# Substitutions in a minibinder against a Chloroflexota transcriptional regulator

The target was a transcriptional regulator from Chloroflexota.

Target sequence: MVILLVVVQAQDADMVTSSLRKYGVVAFELSSTGAFLGRKNVTLLIPVETTNVELVLSELKRNCRQRIEYVSMPIEGQPLPIPSPIPITVGGATIFILEIDQYLEVLQ

Starting binder: MIILELQQLSDDEHILTIRYDRDAEARVMRFVSALVDEGGAELLAENILREDDDWAEVEFFLRRR

Backbone model:
């Protein structure tokens, strides 16, 4: 089996975790890294049986695609003017792989 | 051989325990380095629980940044 260390944007982390849970794959959130303009990265540790590795990598690719999104940030409490949408690039995943023989989870 | 155990102490703190044969030490240490350098976890301490000529068991105390 393998342990995946996956660094993704926080906005994608919930979708990744939910998607993997459908296949009985659990992702553990270990950390978040510095935000640039509110864009935090989240680090997931994902124990994966060898038979599921391709499935998990495919789900990561699907849920963490690089794409352009438009951000609108109206001032709170103000009658809304037309938002000024700003295109930003979001998504992507950085993946590190360690082959392991056994994973043990201890809940305390 | 590599055996990995994760224990959550709090919302922000985990212990990652890795038992490994000595021939896997470089791979294990590269993975832990990636967790800190790329993953952004803060390594608070590492404690060698047990070791001999053939293997080691080490706790990595991690804090969520």
């Amino acid at each position: 089996m393998v342990i995946l260390l996956v660094v993704v944007q926080a906005q994608d982390a919930d979708m990744v975790t939910s998607s993997l849970r459908k296949y009985g794959v659990v992702a553990f959130e270990l950390s978040s890294t510095g935000a640039f303009l509110g864009r935090k990265n989240v680090t997931l540790l994902i124990p994966v049986e060898t038979t599921n590795v391709e499935l998990v990598l495919s789900e990561l690719k699907r849920n963490c695609r690089q794409r352009i999104e438009y951000v609108s940030m109206p001032i709170e409490g103000q009658p809304l003017p037309i938002p000024s949408p700003i295109p930003i690039t979001v998504g992507g995943a950085t993946i590190f792989i360690l082959e392991i023989d056994q994973y043990l989870e201890v809940l305390q | 051989m590599i055996i990995l155990e994760l224990q959550q102490l709090s919302d922000d703190e985990h212990i990652l325990t890795i038992r490994y044969d000595r021939d896997a030490e470089a791979r294990v240490m590269r993975f832990v380095s990636a967790l800190v350098d790329e993953g952004g976890a803060e390594l608070l301490a590492e404690n060698i629980l047990r070791e001999d000529d053939d293997w080691a068991e080490v706790e990595f105390f991690l804090r969520r940044r």

Every structure and every gain, loss or tie described here was computed rather than measured.

## The first strand and the helix

Step 1 changed the binder's isoleucine 3 to proline, leucine 6 to asparagine and glutamate 38 to aspartate, and predicted affinity fell sharply. In the first strand, Ile3 had rested against target Gln102 and Leu104, and Leu6 against target Phe28, Leu30 and Tyr103; in the helix, Glu38 had met target Phe96. The variant could not be placed reliably. Proline may have distorted the strand, and asparagine may have been too polar for its surroundings. The starting design remained the parent, the best design so far.

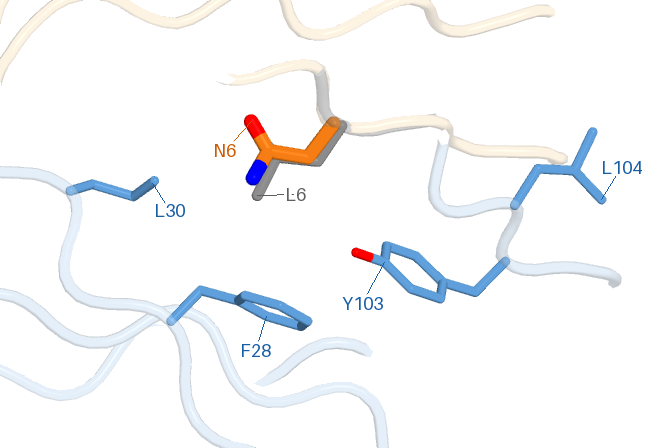
Leucine 6 to asparagine, overlaid on the parent's pose near target Phe28, Leu30, Tyr103 and Leu104, with the old side chain gray, the new orange and target residues blue. Each close-up shows one of several predicted models, with close polar atoms joined by dashes; the text follows the consensus of the predictions, so the two can differ.

## Around target Ser31

Step 2, glycine 39 to histidine, was computed to be unfavorable. At the end of the helix, the glycine backbone had hydrogen-bonded to target Ser31 and Thr43. Histidine only grazed target Thr33 and Thr43, and binder Leu6 and Leu35 lost contact with target Leu30, suggesting that the added bulk shifted the binder.

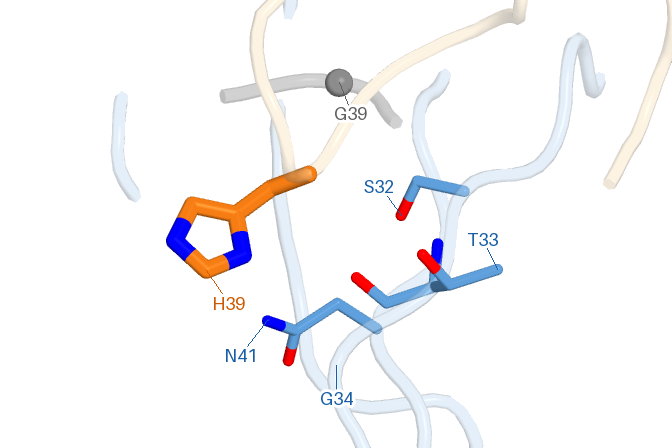
Glycine 39 to histidine, with the parent overlaid on the new pose, near target Ser32, Thr33, Gly34 and Asn41.

Step 3 combined histidine 14 to glutamine, glycine 39 to aspartate and glycine 40 to lysine, and was inferior by the score. In the second strand, Gln14 kept contact with target Leu30 and added hydrogen bonds to the backbone of target Glu29 and Ser31. However, Asp39 lost glycine's hydrogen bonds, and Lys40 in the adjoining loop only brushed the target. Losses at the helix end may have outweighed the new bonds.

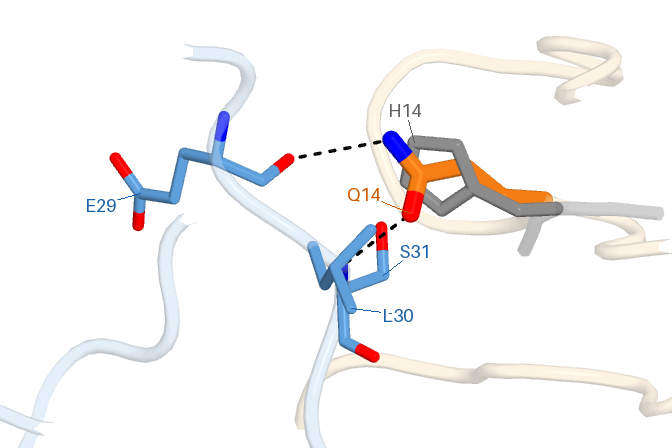
Histidine 14 to glutamine, beside target Glu29, Leu30 and Ser31.

With isoleucine 3 to glutamine and glycine 40 to histidine in step 4, predicted affinity fell. Position 3 traded packing against target Gln102 and Leu104 for a hydrogen bond to that glutamine, while His40 settled against target Thr33, which glycine had scarcely reached. Lost nonpolar contact or lost loop flexibility could have been responsible.

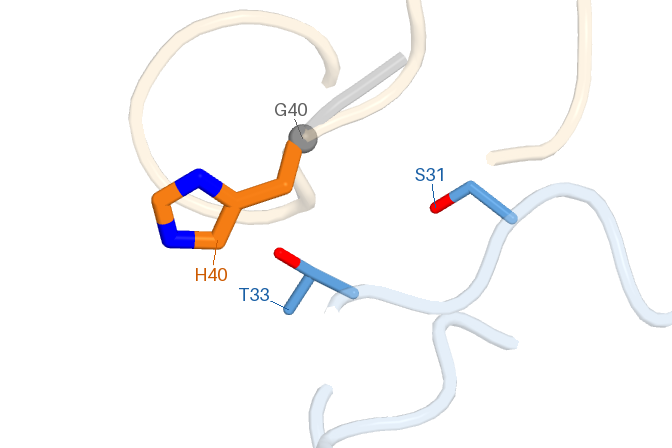
Glycine 40 to histidine, near target Ser31 and Thr33.

## The surface surrounding target Leu30

Step 5 introduced leucine 6 to phenylalanine, glutamine 8 to lysine and alanine 41 to leucine. The calculation favored the combination, which became the parent. Phe6 retained target Phe28, Leu30 and Tyr103, reached target Leu45, and added backbone hydrogen bonds with target Leu104 and Val106, extending the pairing between the two proteins' strands. Position 8 went from grazing target Gln108 to bonding with the backbone of target Glu29. In the third strand, Leu41 lay against target Leu30 and Ser31, where alanine had made little contact. The aromatic ring plausibly filled its hydrophobic site better, but no substitution could be credited alone.

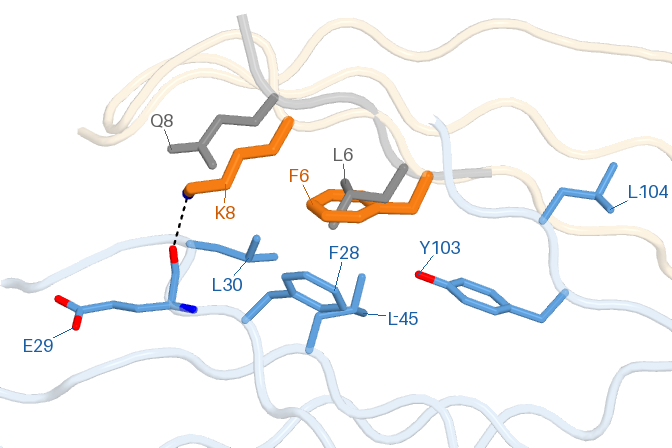
Leucine 6 to phenylalanine and glutamine 8 to lysine, with target Phe28, Glu29, Leu30, Leu45, Tyr103 and Leu104.

After arginine 64 to alanine in step 6, predicted affinity rose, and the substitution was kept. This fourth-strand arginine had formed a salt bridge with target Glu29 in the starting design, but in the parent it only rested on target Ser31. Alanine did the same, so the contacts did not explain the gain.

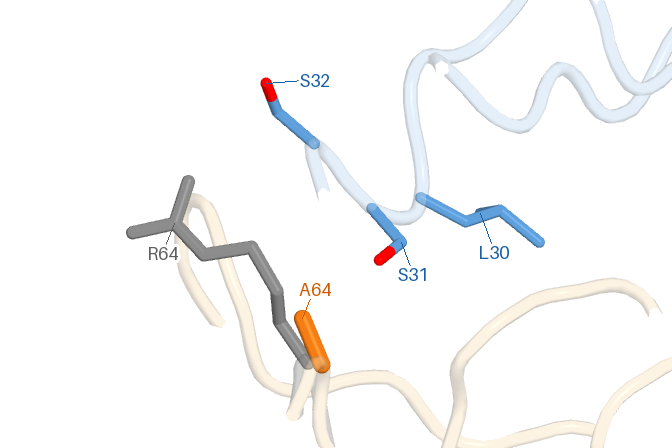
Arginine 64 to alanine, near target Leu30, Ser31 and Ser32.

Step 7, glycine 39 to asparagine, was strongly disfavored by the calculation. Glycine's backbone had bonded to target Thr43. Asparagine packed against and hydrogen-bonded to that threonine, and its backbone bonded to target Ser31, while binder Gly40 lost its own bond to that serine. These contacts hardly accounted for so large a drop. Glycine can adopt backbone angles that strain other residues, which might explain why every variant replacing it had fared poorly.

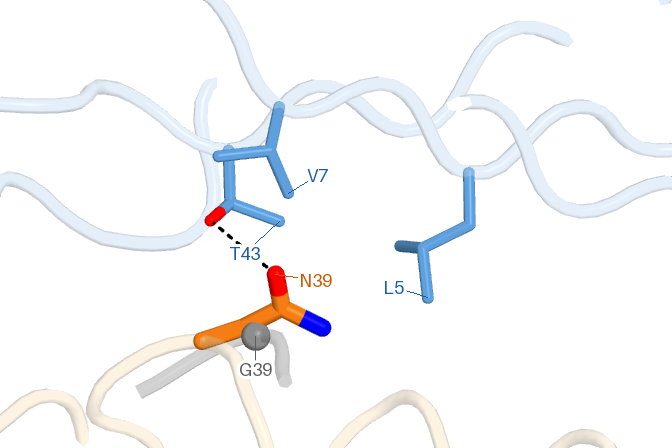
Glycine 39 to asparagine, with the parent overlaid on the new pose, near target Leu5, Val7 and Thr43.

## The patch around target Leu98, and the binder's tail

Step 8 paired leucine 4 to phenylalanine with leucine 16 to isoleucine. The variant was superior by the score and became the parent. Phe4 preserved leucine's packing with target Ile3, Ile100 and Tyr103 and its backbone bonds with target Gln102 and Leu104, while also reaching target Leu45 and Leu98. Position 16 had no consistent target contact before or after, so the ring's wider hydrophobic coverage was the likelier cause, though it was not tested alone.

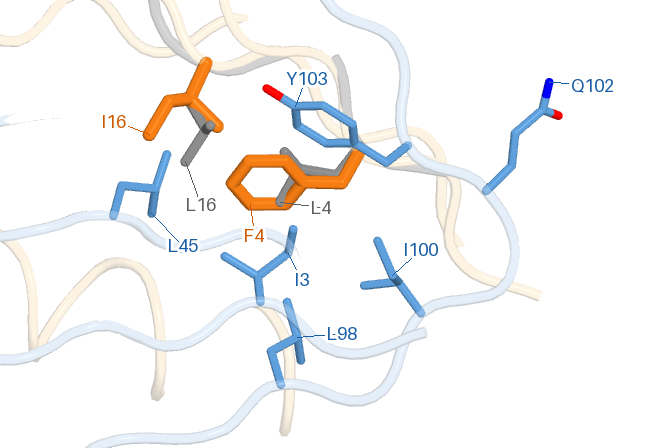
Leucine 4 to phenylalanine and leucine 16 to isoleucine, with target Ile3, Leu45, Leu98, Ile100, Gln102 and Tyr103.

Arginine 65 to methionine, in step 9, was computed to be neutral and was not kept. Either residue at the binder's tail only skimmed target Ser31, apparently leaving little to gain or lose.

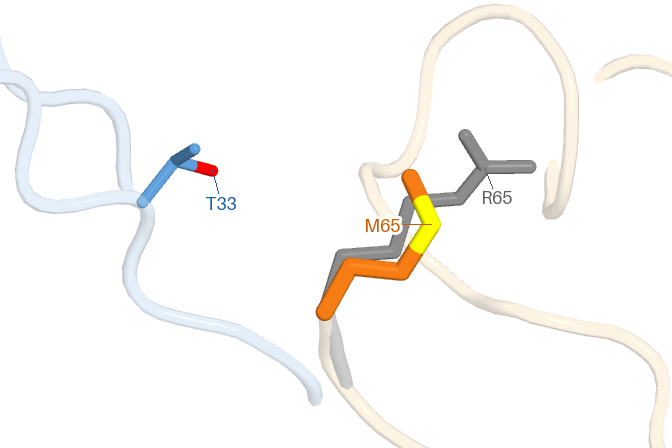
Arginine 65 to methionine, near target Thr33.

Step 10 changed phenylalanine 4 to tyrosine and phenylalanine 31 to histidine, and predicted affinity fell steeply. From the helix, Phe31 had covered target Ile3, Leu5, Leu45, Phe96, Ile97 and Leu98, sharing part of this patch with binder Phe4. No reliable binding pose emerged for the variant, possibly because both substitutions brought polar groups to a nonpolar surface.

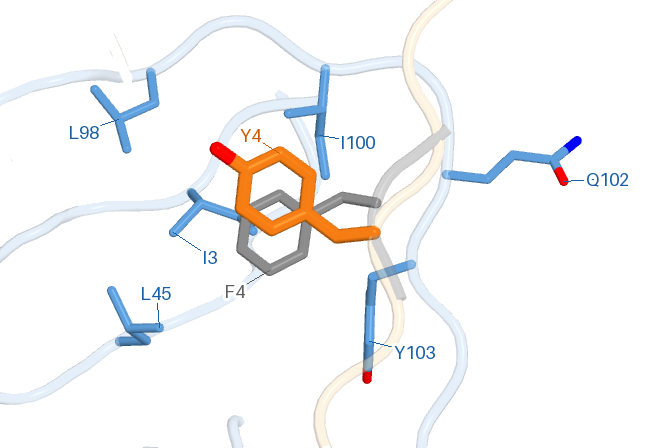
Phenylalanine 4 to tyrosine, with target Ile3, Leu45, Leu98, Ile100, Gln102 and Tyr103.

Step 11 made phenylalanine 4 to tyrosine alone, which was computed to be highly unfavorable. Tyrosine kept the same neighbors and backbone bonds, so the contacts offered no explanation. A reasonable inference was that its hydroxyl gave up water without finding a hydrogen-bond partner among the hydrophobic side chains.

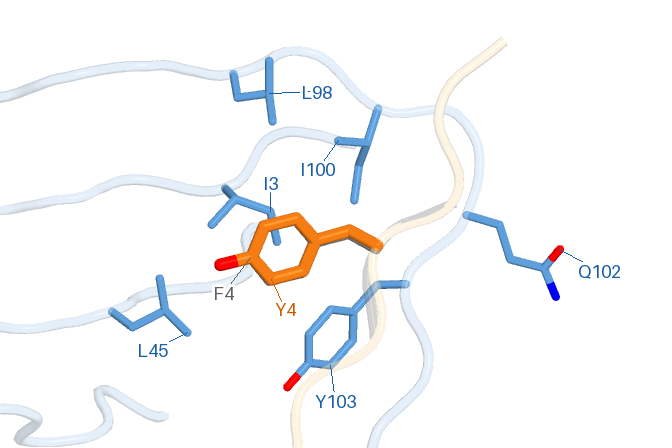
Phenylalanine 4 to tyrosine as a single substitution, among target Ile3, Leu45, Leu98, Ile100, Gln102 and Tyr103.

In step 12, glutamate 5 to lysine, leucine 9 to glutamate and phenylalanine 31 to leucine were together disfavored by the calculation. Lys5 kept target Leu104 but lost target Val106, and loop position 9 lost its faint contact with target Gln108. Of phenylalanine's broad patch, Leu31 retained only target Leu98, which binder Phe4 no longer packed against. Thinner hydrophobic packing was a likely contributor.

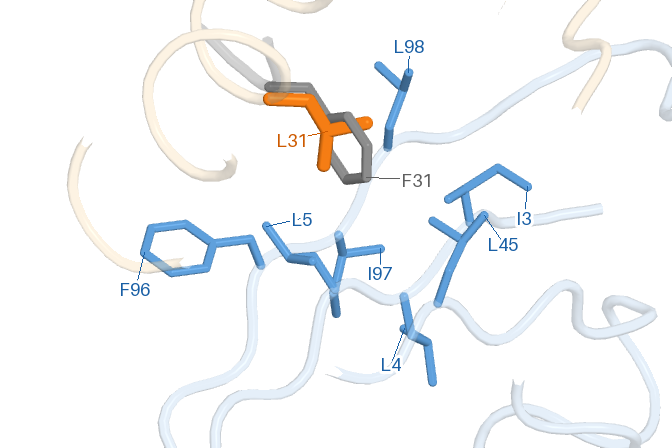
Phenylalanine 31 to leucine, with target Ile3, Leu4, Leu5, Leu45, Phe96, Ile97 and Leu98.

Step 13, valine 28 to isoleucine, left predicted affinity essentially unchanged, and the parent stayed. The larger helix residue turned a glancing contact with target Leu98 into packing, but binder Phe31 lost target Ile97, perhaps offsetting it.

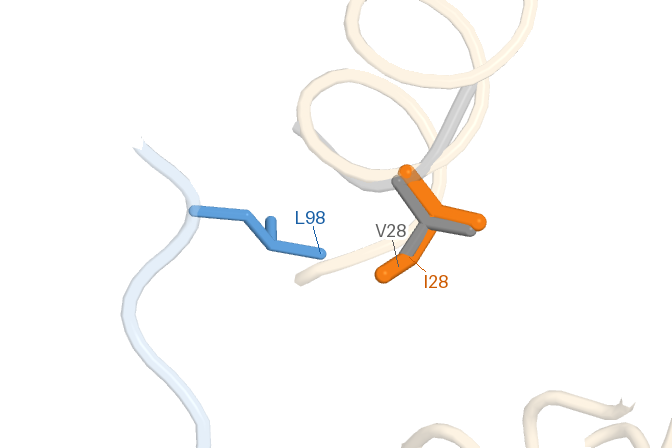
Valine 28 to isoleucine, beside target Leu98.

## The paired strands and the rim

Step 14 brought glutamate 5 to leucine and aspartate 11 to arginine, which roughly tied with the parent by the score and were dropped. Leu5 kept target Leu104 and exchanged target Val106 for Glu105. Loop position 11 only grazed target Glu29 and Leu30 with either charge, so no salt bridge resulted.

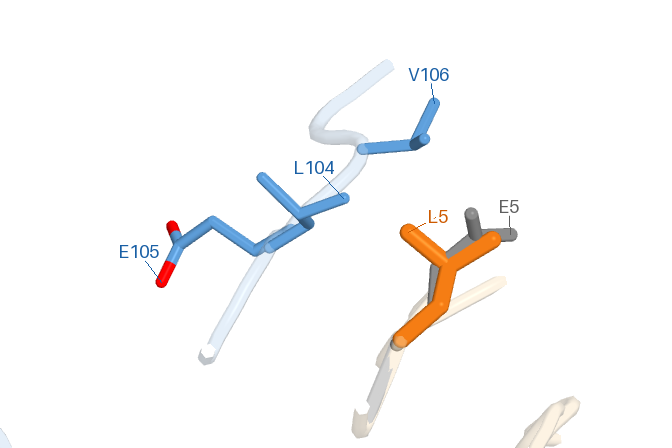
Glutamate 5 to leucine, beside target Leu104, Glu105 and Val106.

Methionine 1 to arginine, phenylalanine 6 to methionine and histidine 14 to leucine made up step 15, which the calculation heavily disfavored. Position 1 still lay against target Asp101. Met6 kept the backbone pairing but lost target Leu30 and Tyr103. Leu14 touched target Leu30 without histidine's hydrogen bond to its backbone, and binder Lys8 lost its bond to target Glu29. The damage seemed to center on this region, though it could not be assigned to one substitution.

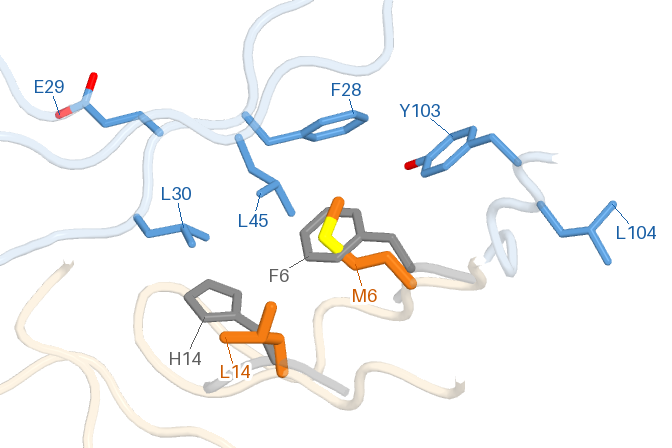
Phenylalanine 6 to methionine and histidine 14 to leucine, with target Phe28, Glu29, Leu30, Leu45, Tyr103 and Leu104.

Step 16, isoleucine 2 to valine with glutamate 38 to aspartate, made little computed difference and was not carried forward. Val2 lost target Leu98 but kept target Ile100 and its backbone bonds with target Asp101 and Gln102. Asp38 still met target Phe96, and binder Arg27 gained a bond to the backbone of target Glu99. This tolerance suggested that the strand substitutions had caused the drop in step 1.

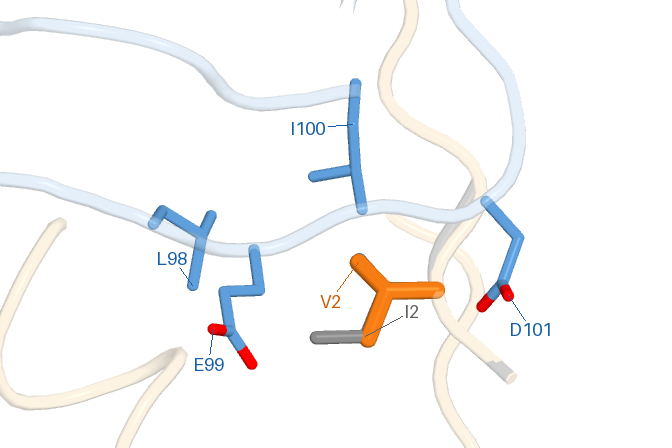
Isoleucine 2 to valine, near target Leu98, Glu99, Ile100 and Asp101.

With arginine 65 to glutamate in step 17, predicted affinity held about level, and the parent was retained. The tail brushed target Thr33 instead of Ser31, and its charge again appeared unimportant.

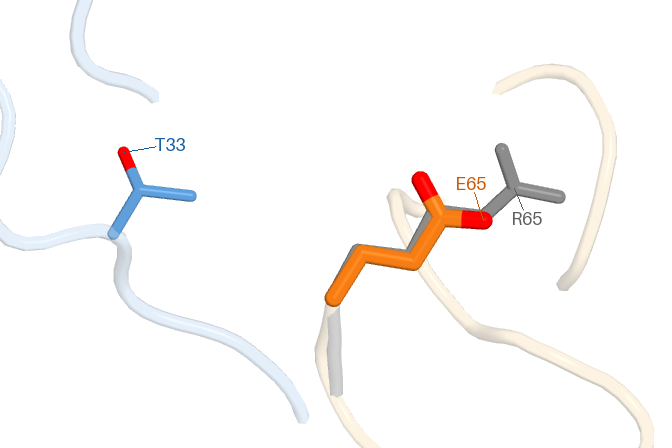
Arginine 65 to glutamate, near target Thr33.

## The whole interface

The best design was the parent established in step 8, far superior to the start by the score and with a confidently predicted interface. It carried Phe4, Phe6, Lys8, Ile16, Leu41 and Ala64.

Final binder: MIIFEFQKLSDDEHIITIRYDRDAEARVMRFVSALVDEGGLELLAENILREDDDWAEVEFFLRAR

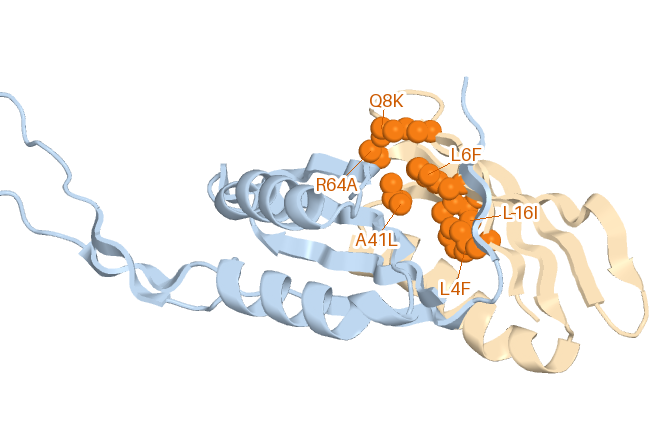
The final complex, with the target pale blue, the binder pale orange and side chains that differ from the start as orange spheres.

The predictions favored a binder whose first strand paired, through the backbone of positions 2, 4 and 6, with target Asp101 to Val106. They favored large nonpolar rings across the neighboring sheet: binder Phe4 and Phe31 around target Ile3, Leu45 and Leu98, and binder Phe6 among target Phe28, Leu30 and Tyr103. Elsewhere in the binder, they preferred glycine at 39 and alanine over arginine at 64. Lys8 and His14 supplied hydrogen bonds to the target backbone and Leu41 added packing, although their separate value was untested.

The substitutions to avoid, by the calculation, were tyrosine at binder position 4, any of the tested replacements for Gly39 and, judging from combined changes, proline in the pairing strand or smaller or more polar residues at 6 and 31. Altering charge at the peripheral positions 11 and 65 offered no predicted benefit.